Student: The target is a bacterial OsmC family protein, with this sequence: MRTESEHLQSGNKIITDAPIDNEGKGEGFSPTDLVATSLANCMLTIMGIVARRHKVNIDGTRADVEKIMGTEPRRITEIQIEFYFPGNYDSKTKTILEKAALNCPVAKSLAESLQQSIGFNFSDQV

The starting nanobody, numbered sequentially along its chain, is: DVQLQESGGGLVQAGGSLRLSCAASGSTDDIFRMGWWRQAPGKEREFVARINRRGRVILADSVKGRFTISIDSAENTLALQMNRLKPEDTAVYYCFAFARRKYWGQGTQVTVSS

Structure prediction before any mutation:
Amino acid sequence: MRTESEHLQSGNKIITDAPIDNEGKGEGFSPTDLVATSLANCMLTIMGIVARRHKVNIDGTRADVEKIMGTEPRRITEIQIEFYFPGNYDSKTKTILEKAALNCPVAKSLAESLQQSIGFNFSDQV
Amino acid sequence: DVQLQESGGGLVQAGGSLRLSCAASGSTDDIFRMGWWRQAPGKEREFVARINRRGRVILADSVKGRFTISIDSAENTLALQMNRLKPEDTAVYYCFAFARRKYWGQGTQVTVSS
Repeated sequence: MRTESEHLQSGNKIITDAPIDNEGKGEGFSPTDLVATSLANCMLTIMGIVARRHKVNIDGTRADVEKIMGTEPRRITEIQIEFYFPGNYDSKTKTILEKAALNCPVAKSLAESLQQSIGFNFSDQV
Repeated sequence: DVQLQESGGGLVQAGGSLRLSCAASGSTDDIFRMGWWRQAPGKEREFVARINRRGRVILADSVKGRFTISIDSAENTLALQMNRLKPEDTAVYYCFAFARRKYWGQGTQVTVSS
């Protein structure tokens, strides 16, 4: 099953498909993939705002996002995210970025029973 | 903070097997992924395998069918069973753990002779 949504002001479109295990073709983002991606994107957005306010550059930060599905009921039970930052930052900046991400609006809007497992990889490791 | 200690490396003939272990200690409750990377001399560090706390495994294509990753949650010990080893598997193998931060062990040498 494929669906299309349009953002009326911009005309931008999002296409979804059900995963293969739920009668889809598996050729794109499923609705639950959009939920997981939205959490990561919200965190990136809030961290970007906070970084700019503190005159810190985090452009090029990547996120590895994985959803974990349950079966009774079928729902997302956990979202795992690894953020990979392009640079190294001082301890205060790391704390500010992490708190911003963990308190983003999507994070606060998801059910408490949905576990959010969020890690931050700064380039000063190893 | 999390501390990781690898063990089990050594010298083995091609076709042989080794089992690597990685013991995690410290603030281990928040670890949601663990795994292995390796680095051969003069090469960049290469992903080998990872396992999350729900048991989902991802293996690099180069080791599928030969390597098995597992975790003993009671002892916070990660294992990598390496079978049918080839000379190209020669590298320093690093354990990693992902929680709020990514943590690395100091590495254990694996050498596969032809």

Tutor: All the structures and binding outcomes we discuss are computed predictions, not measurements.

Student: What happens with binder Arg101 to Ile, in CDR3?

Tutor: It is predicted to weaken binding, so the starting design remains the template, the design each new mutant is built on and compared with. The edit trades a positive charge for a branched hydrocarbon, but neither version can be placed reliably on the target, so contacts cannot explain the result.

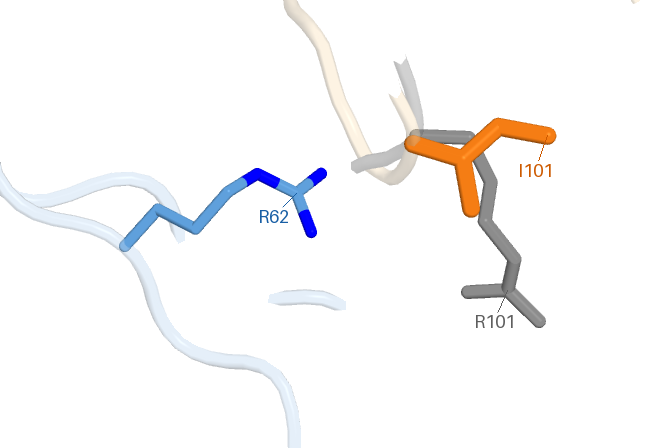
Binder Arg101 to Ile near target Arg62, with the old binder laid onto the new pose, the old side chain gray, the new one orange and target residues blue. The close-ups each come from a single predicted structure, whose polar contacts are dashed; the discussion ignores those that don't recur across predictions.

Student: And binder Arg50 to Tyr in CDR2, together with Tyr103 to Leu in CDR3?

Tutor: That mutant comes out behind in the prediction, and the template stays. Its position on the target is again uncertain, and we cannot tell whether the lost charge at 50 or the lost ring at 103 matters more.

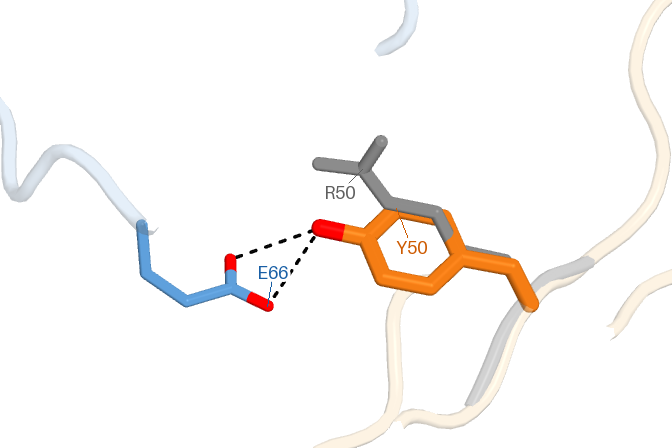
Binder Arg50 to Tyr near target Glu66, with the old binder laid onto the new pose.

Student: What about binder Arg53 to Ser, in CDR2?

Tutor: Predicted affinity rises, and this becomes the template. Where the starting design has no dependable placement, the mutant settles with Ser53 hydrogen-bonded to Gln80 on a target strand. A short polar side chain may fit here more easily than a long, charged one.

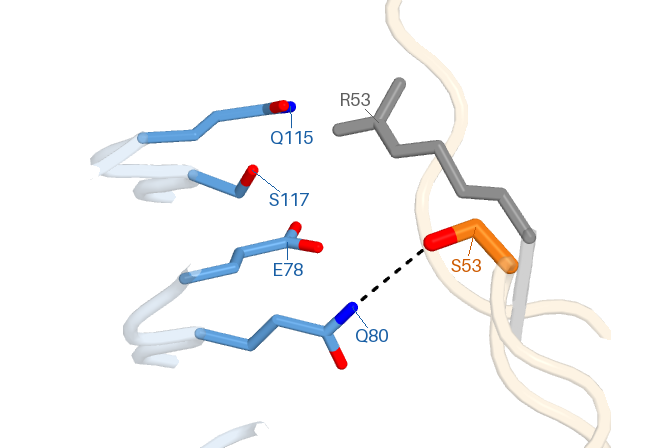
Binder Arg53 to Ser, with target Glu78, Gln80, Gln115 and Ser117.

Student: How does binder Arg101 to Tyr fare?

Tutor: It is a better predicted binder, so Tyr101 is carried forward. In the Ser53 template, Arg101 forms a salt bridge with Glu98 on a target helix. Tyrosine hydrogen-bonds to that glutamate and also rests against it. A polar contact combined with a broad ring surface seems to be worth more here than the charge.

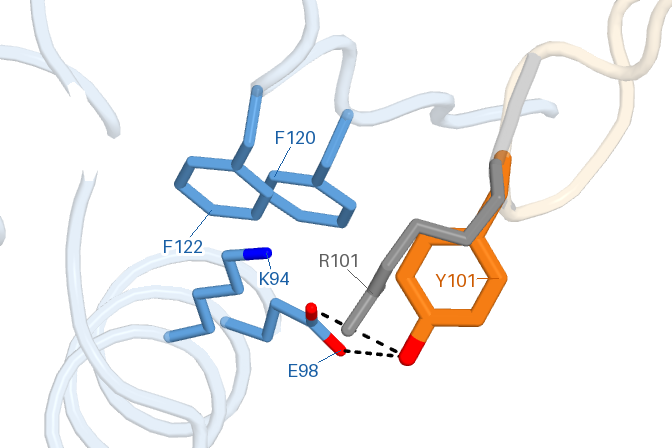
Binder Arg101 to Tyr, with target Lys94, Glu98, Phe120 and Phe122.

Student: Suppose we combine binder Ser53 to Phe with Arg100 to Leu, in CDR3.

Tutor: Predicted affinity falls sharply, and neither edit is kept. In the template, Ser53 bonds to target Gln80, while Arg100 pairs with target Glu98, lies against Phe120 and makes a backbone-to-backbone hydrogen bond with it. The mutant has no reliable placement. Both new side chains lack the polar groups of the old ones, so either edit could be responsible.

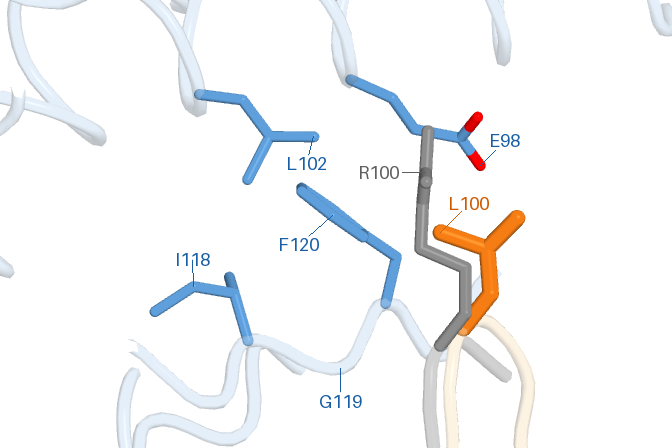
Binder Arg100 to Leu, with target Glu98, Leu102, Ile118, Gly119 and Phe120.

Student: What does binder Tyr101 to Glu do?

Tutor: It is computed to be strongly unfavorable, so Tyr101 stays. The ring that touches and hydrogen-bonds to target Glu98 is gone, and the binding arrangement becomes uncertain. A likely reason is that the edit puts one negative charge beside another.

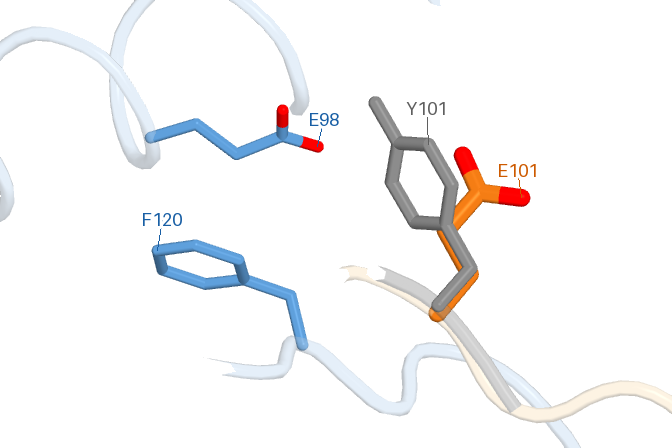
Binder Tyr101 to Glu, laid onto the template's pose, with target Glu98 and Phe120.

Student: And binder Tyr101 to Lys, along with Arg56 to Ile in CDR2?

Tutor: This mutant comes out far behind in the prediction, leaving the template unchanged. It gives up Arg56's salt bridge to target Glu66 and Tyr101's contacts with target Glu98, and no trustworthy pose emerges. Lysine could in principle pair with a glutamate, but its own effect cannot be separated from that of Ile56.

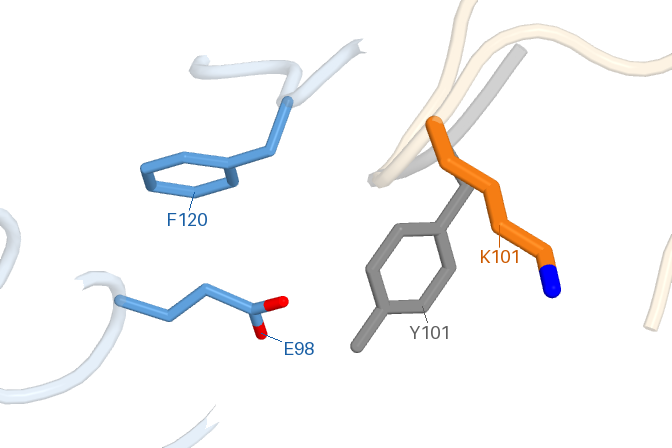
Binder Tyr101 to Lys, laid onto the template's pose, with target Glu98 and Phe120.

Student: What if binder Tyr101 to Glu comes with Ala99 to Thr, also in CDR3?

Tutor: The pair is predicted to weaken binding greatly and is dropped. Ala99 only grazes target Ile118 and Gly119 in the template, and the mutant cannot be placed with confidence. Glu101 alone already causes a large predicted loss, so we learn only that Thr99 does not rescue it.

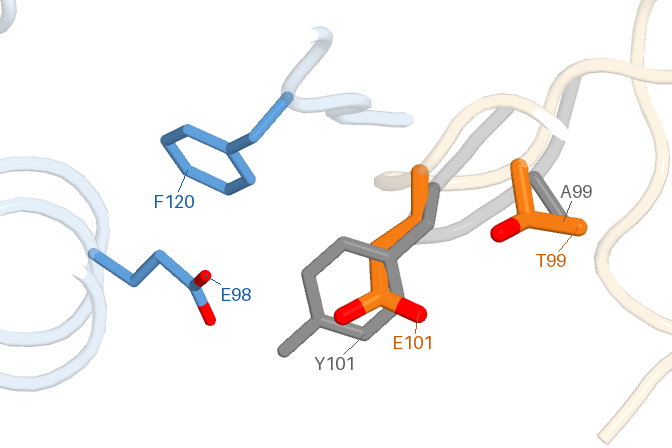
Binder Tyr101 to Glu and Ala99 to Thr, laid onto the template's pose, with target Glu98 and Phe120.

Student: How about binder Phe32 to Lys, in CDR1?

Tutor: That is a much poorer predicted binder, and Phe32 stays. Its ring lies across the target's strands, touching Gln80, Glu82, Ser117, Ile118 and Gly119. With lysine, the pose is no longer well defined. A thin, charged chain probably cannot cover this patch as a flat ring does, even with a glutamate nearby.

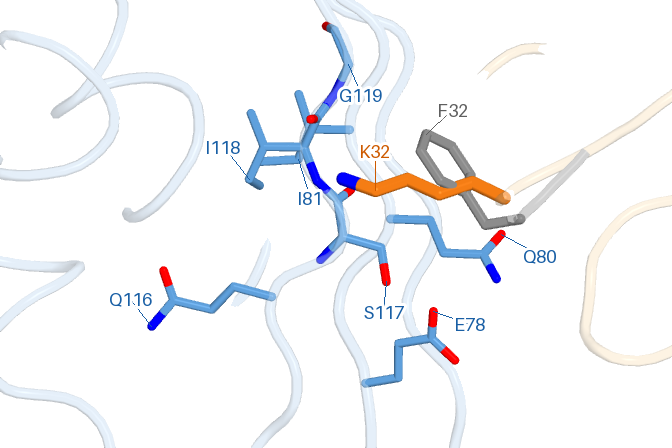
Binder Phe32 to Lys, laid onto the template's pose, with target residues including Gln80, Ser117, Ile118 and Gly119.

Student: What comes of binder Phe98 to Val, in CDR3?

Tutor: It is predicted to strengthen binding and joins the template. Phe98 touches target Glu82, Tyr84, Gly119, Phe120 and Asn121, whereas valine touches only Glu82. Elsewhere, salt bridges appear from binder Arg50 to target Glu66 and from binder Lys102 to target Glu82.

Student: Why would a smaller contact patch help?

Tutor: Removing the bulky ring may let the nanobody sit so that those charges meet. An edit has to be judged across the whole interface.

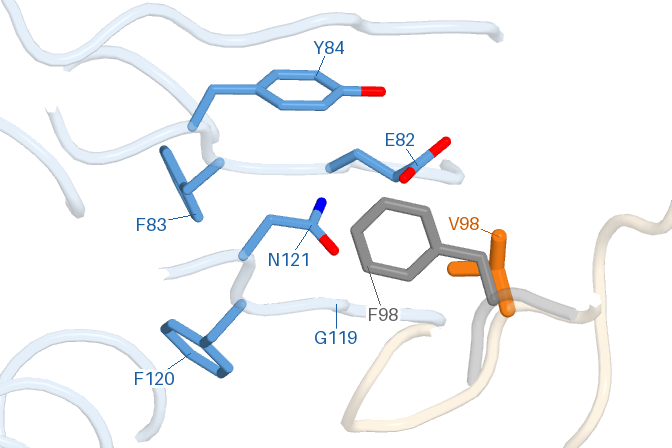
Binder Phe98 to Val, with target residues including Glu82, Tyr84, Phe120 and Asn121.

Student: What about binder Ile58 to Arg in CDR2, with Lys102 to Arg in CDR3?

Tutor: The mutant comes out ahead in the prediction, and both edits are carried forward. Ile58 has no consistent target contact, and Arg58 just brushes target Asp64. Arg102 keeps lysine's salt bridge to target Glu82, but exchanges contact with Val126, including a hydrogen bond to its backbone, for a hydrogen bond to Tyr84 and contact with Asn121.

Binder Asn52 also gains a hydrogen bond to target Gln80, and binder Arg56 gains one to the backbone of target Lys67. Arginine's broad tip can serve several partners, which may help at 102, but neither edit can be credited alone.

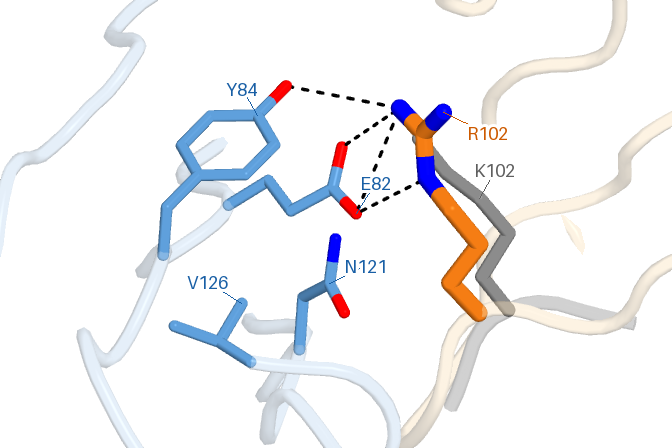
Binder Lys102 to Arg, with target Glu82, Tyr84, Asn121 and Val126.

Student: And binder Val98 to Arg?

Tutor: Predicted affinity falls steeply, so Val98 remains. Valine sits against target Glu82, which might seem to invite a positive charge, yet the arginine mutant finds no convincing pose. It may be too large for the spot, or crowd binder Arg102, which already pairs with that glutamate.

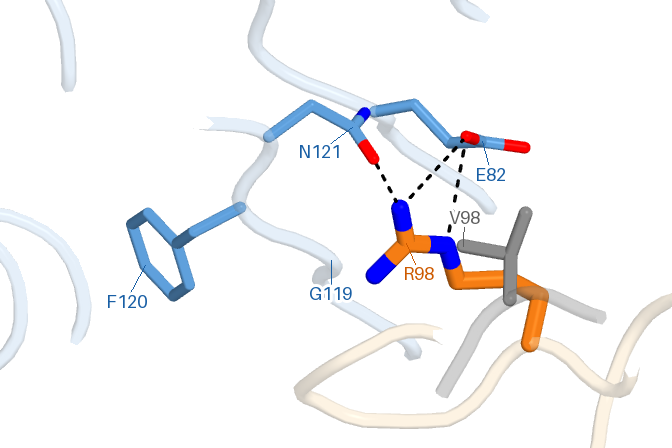
Binder Val98 to Arg, with target Glu82, Gly119, Phe120 and Asn121.

Student: What happens with binder Arg102 to Gly?

Tutor: The edit is computed to be highly unfavorable and is not kept. The salt bridge to target Glu82 and the hydrogen bond to Tyr84 vanish, leaving glancing contact with Phe120, Asn121 and Gln125. Binder Trp37 now meets target Tyr84, and binder Phe96 meets target Asn121, but these contacts apparently cannot replace the polar ones.

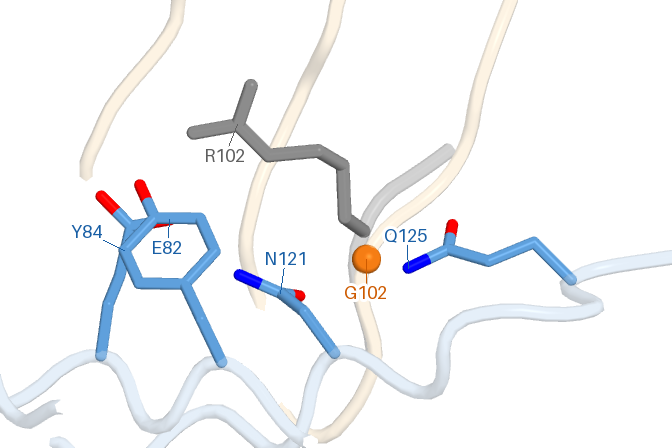
Binder Arg102 to Gly, with target Glu82, Tyr84, Asn121 and Gln125.

Student: How does binder Val98 to Leu compare?

Tutor: It is a poorer predicted binder, so the template keeps valine. Both side chains touch target Glu82, and binder Arg54 gains contact with target Glu78. However, hydrogen bonds are lost from binder Asn52 to target Glu66 and from binder Arg102 to target Tyr84. Together with the phenylalanine and arginine results, this suggests that extra bulk at 98 disturbs contacts elsewhere.

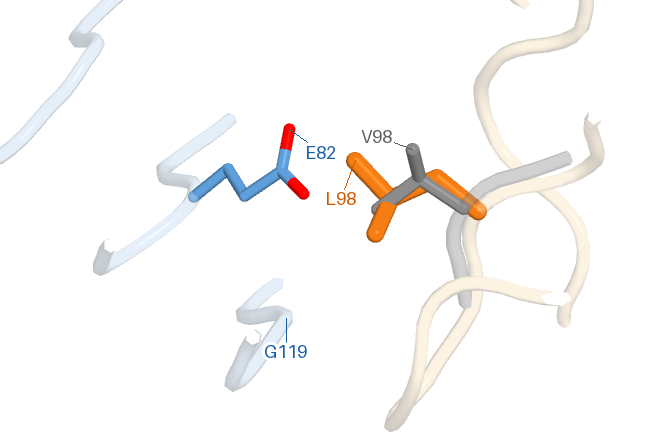
Binder Val98 to Leu, with target Glu82 and Gly119.

Student: And binder Arg100 to Trp?

Tutor: It comes out far behind in the prediction, and Arg100 is retained. Arginine pairs with target Glu98 while lying against Phe120 and bonding to its backbone, whereas the tryptophan mutant has no dependable placement. The lost charge, the rigid ring's bulk, or both may be responsible. This time the loss can be traced to position 100 alone.

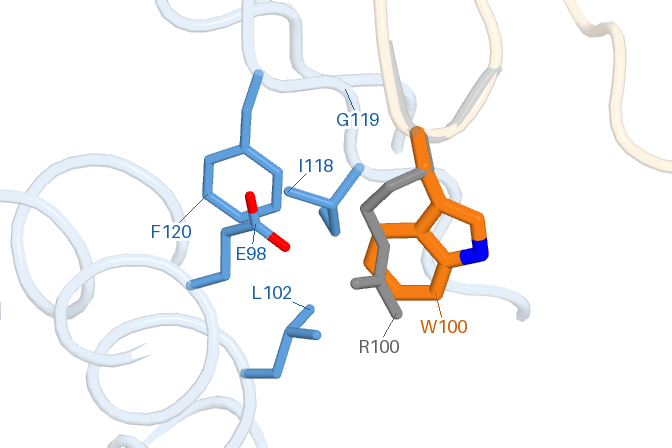
Binder Arg100 to Trp, laid onto the template's pose, with target Glu98, Leu102, Ile118, Gly119 and Phe120.

Student: What about binder Arg54 to Lys, in CDR2?

Tutor: Predicted affinity is essentially unchanged, and the template stays as it is. Both side chains lie against target Ile68, but only arginine forms a salt bridge with target Glu78. That bridge therefore seems to add little, perhaps because water competes for it.

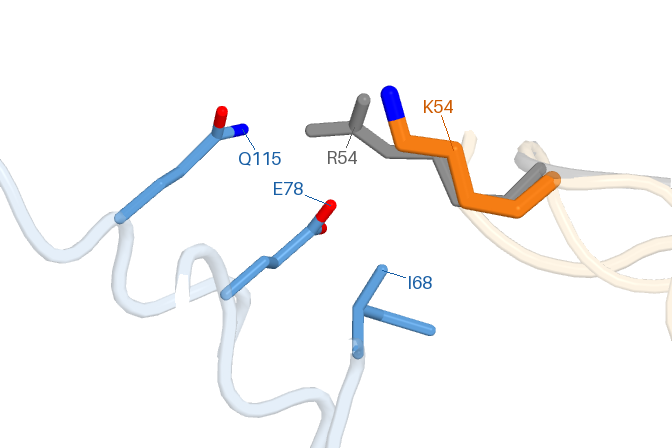
Binder Arg54 to Lys, with target Ile68, Glu78 and Gln115.

Student: What does binder Arg102 to Asn give?

Tutor: It is predicted to weaken binding substantially, so Arg102 stays. Asparagine still touches target Asn121, but offers Glu82 a hydrogen bond in place of a salt bridge and loses the bond to Tyr84. A new salt bridge from binder Arg58 to target Asp64 does not make up for it. As with glycine, the result suggests that this position needs length and positive charge.

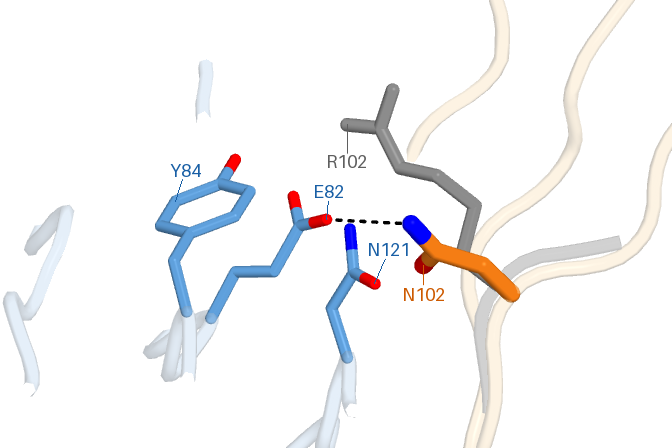
Binder Arg102 to Asn, with target Glu82, Tyr84 and Asn121.

Student: Which design is best overall?

Tutor: The one carrying binder Arg53 to Ser, Ile58 to Arg, Phe98 to Val, Arg101 to Tyr and Lys102 to Arg. It is a far better predicted binder than the start, although its modelled interface is only moderately certain.

Its sequence is: DVQLQESGGGLVQAGGSLRLSCAASGSTDDIFRMGWWRQAPGKEREFVARINSRGRVRLADSVKGRFTISIDSAENTLALQMNRLKPEDTAVYYCFAVARYRYWGQGTQVTVSS

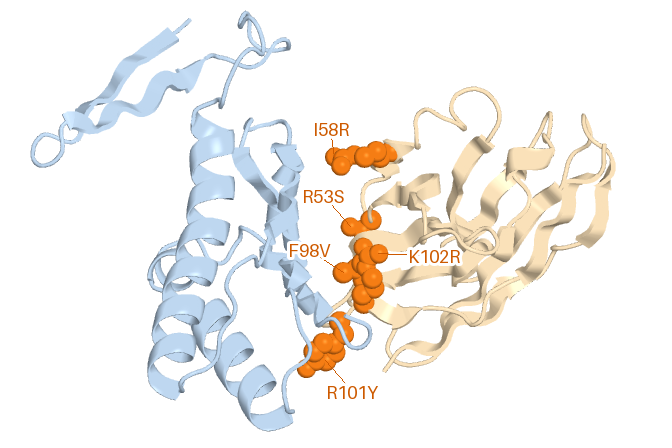
The whole final complex, with the target pale blue, the binder pale orange and side chains that differ from the start as orange spheres.

Student: So what does this target want from a binder?

Tutor: The predictions favor well-placed positive charges facing its acidic strands and helix. Binder Arg100 pairs with target Glu98 and lies along Phe120, while binder Arg102 links target Glu82, Tyr84 and Asn121. Binder Arg33 and Arg50 both pair with target Asp64 and Glu66, and Arg33 also reaches Glu82, though neither is tested alone. At binder 54, arginine and lysine serve about equally against target Ile68.

Among those charges, the predictions favor a ring at binder 32 across target Gln80, Ile81 and Ser117 to Gly119, and tyrosine at binder 101 against target Glu98 and Phe120. They prefer compact residues at two binder sites: serine at 53, bonding to target Gln80 alongside binder Asn52, and valine at 98, beside target Glu82.

They argue against an acid at binder 101, tryptophan at 100, short neutral residues at 102 and extra bulk at 98. Positive charge is not favored everywhere either: lysine at 32 and arginine at 53 or 98 all lower predicted affinity relative to the residues kept there.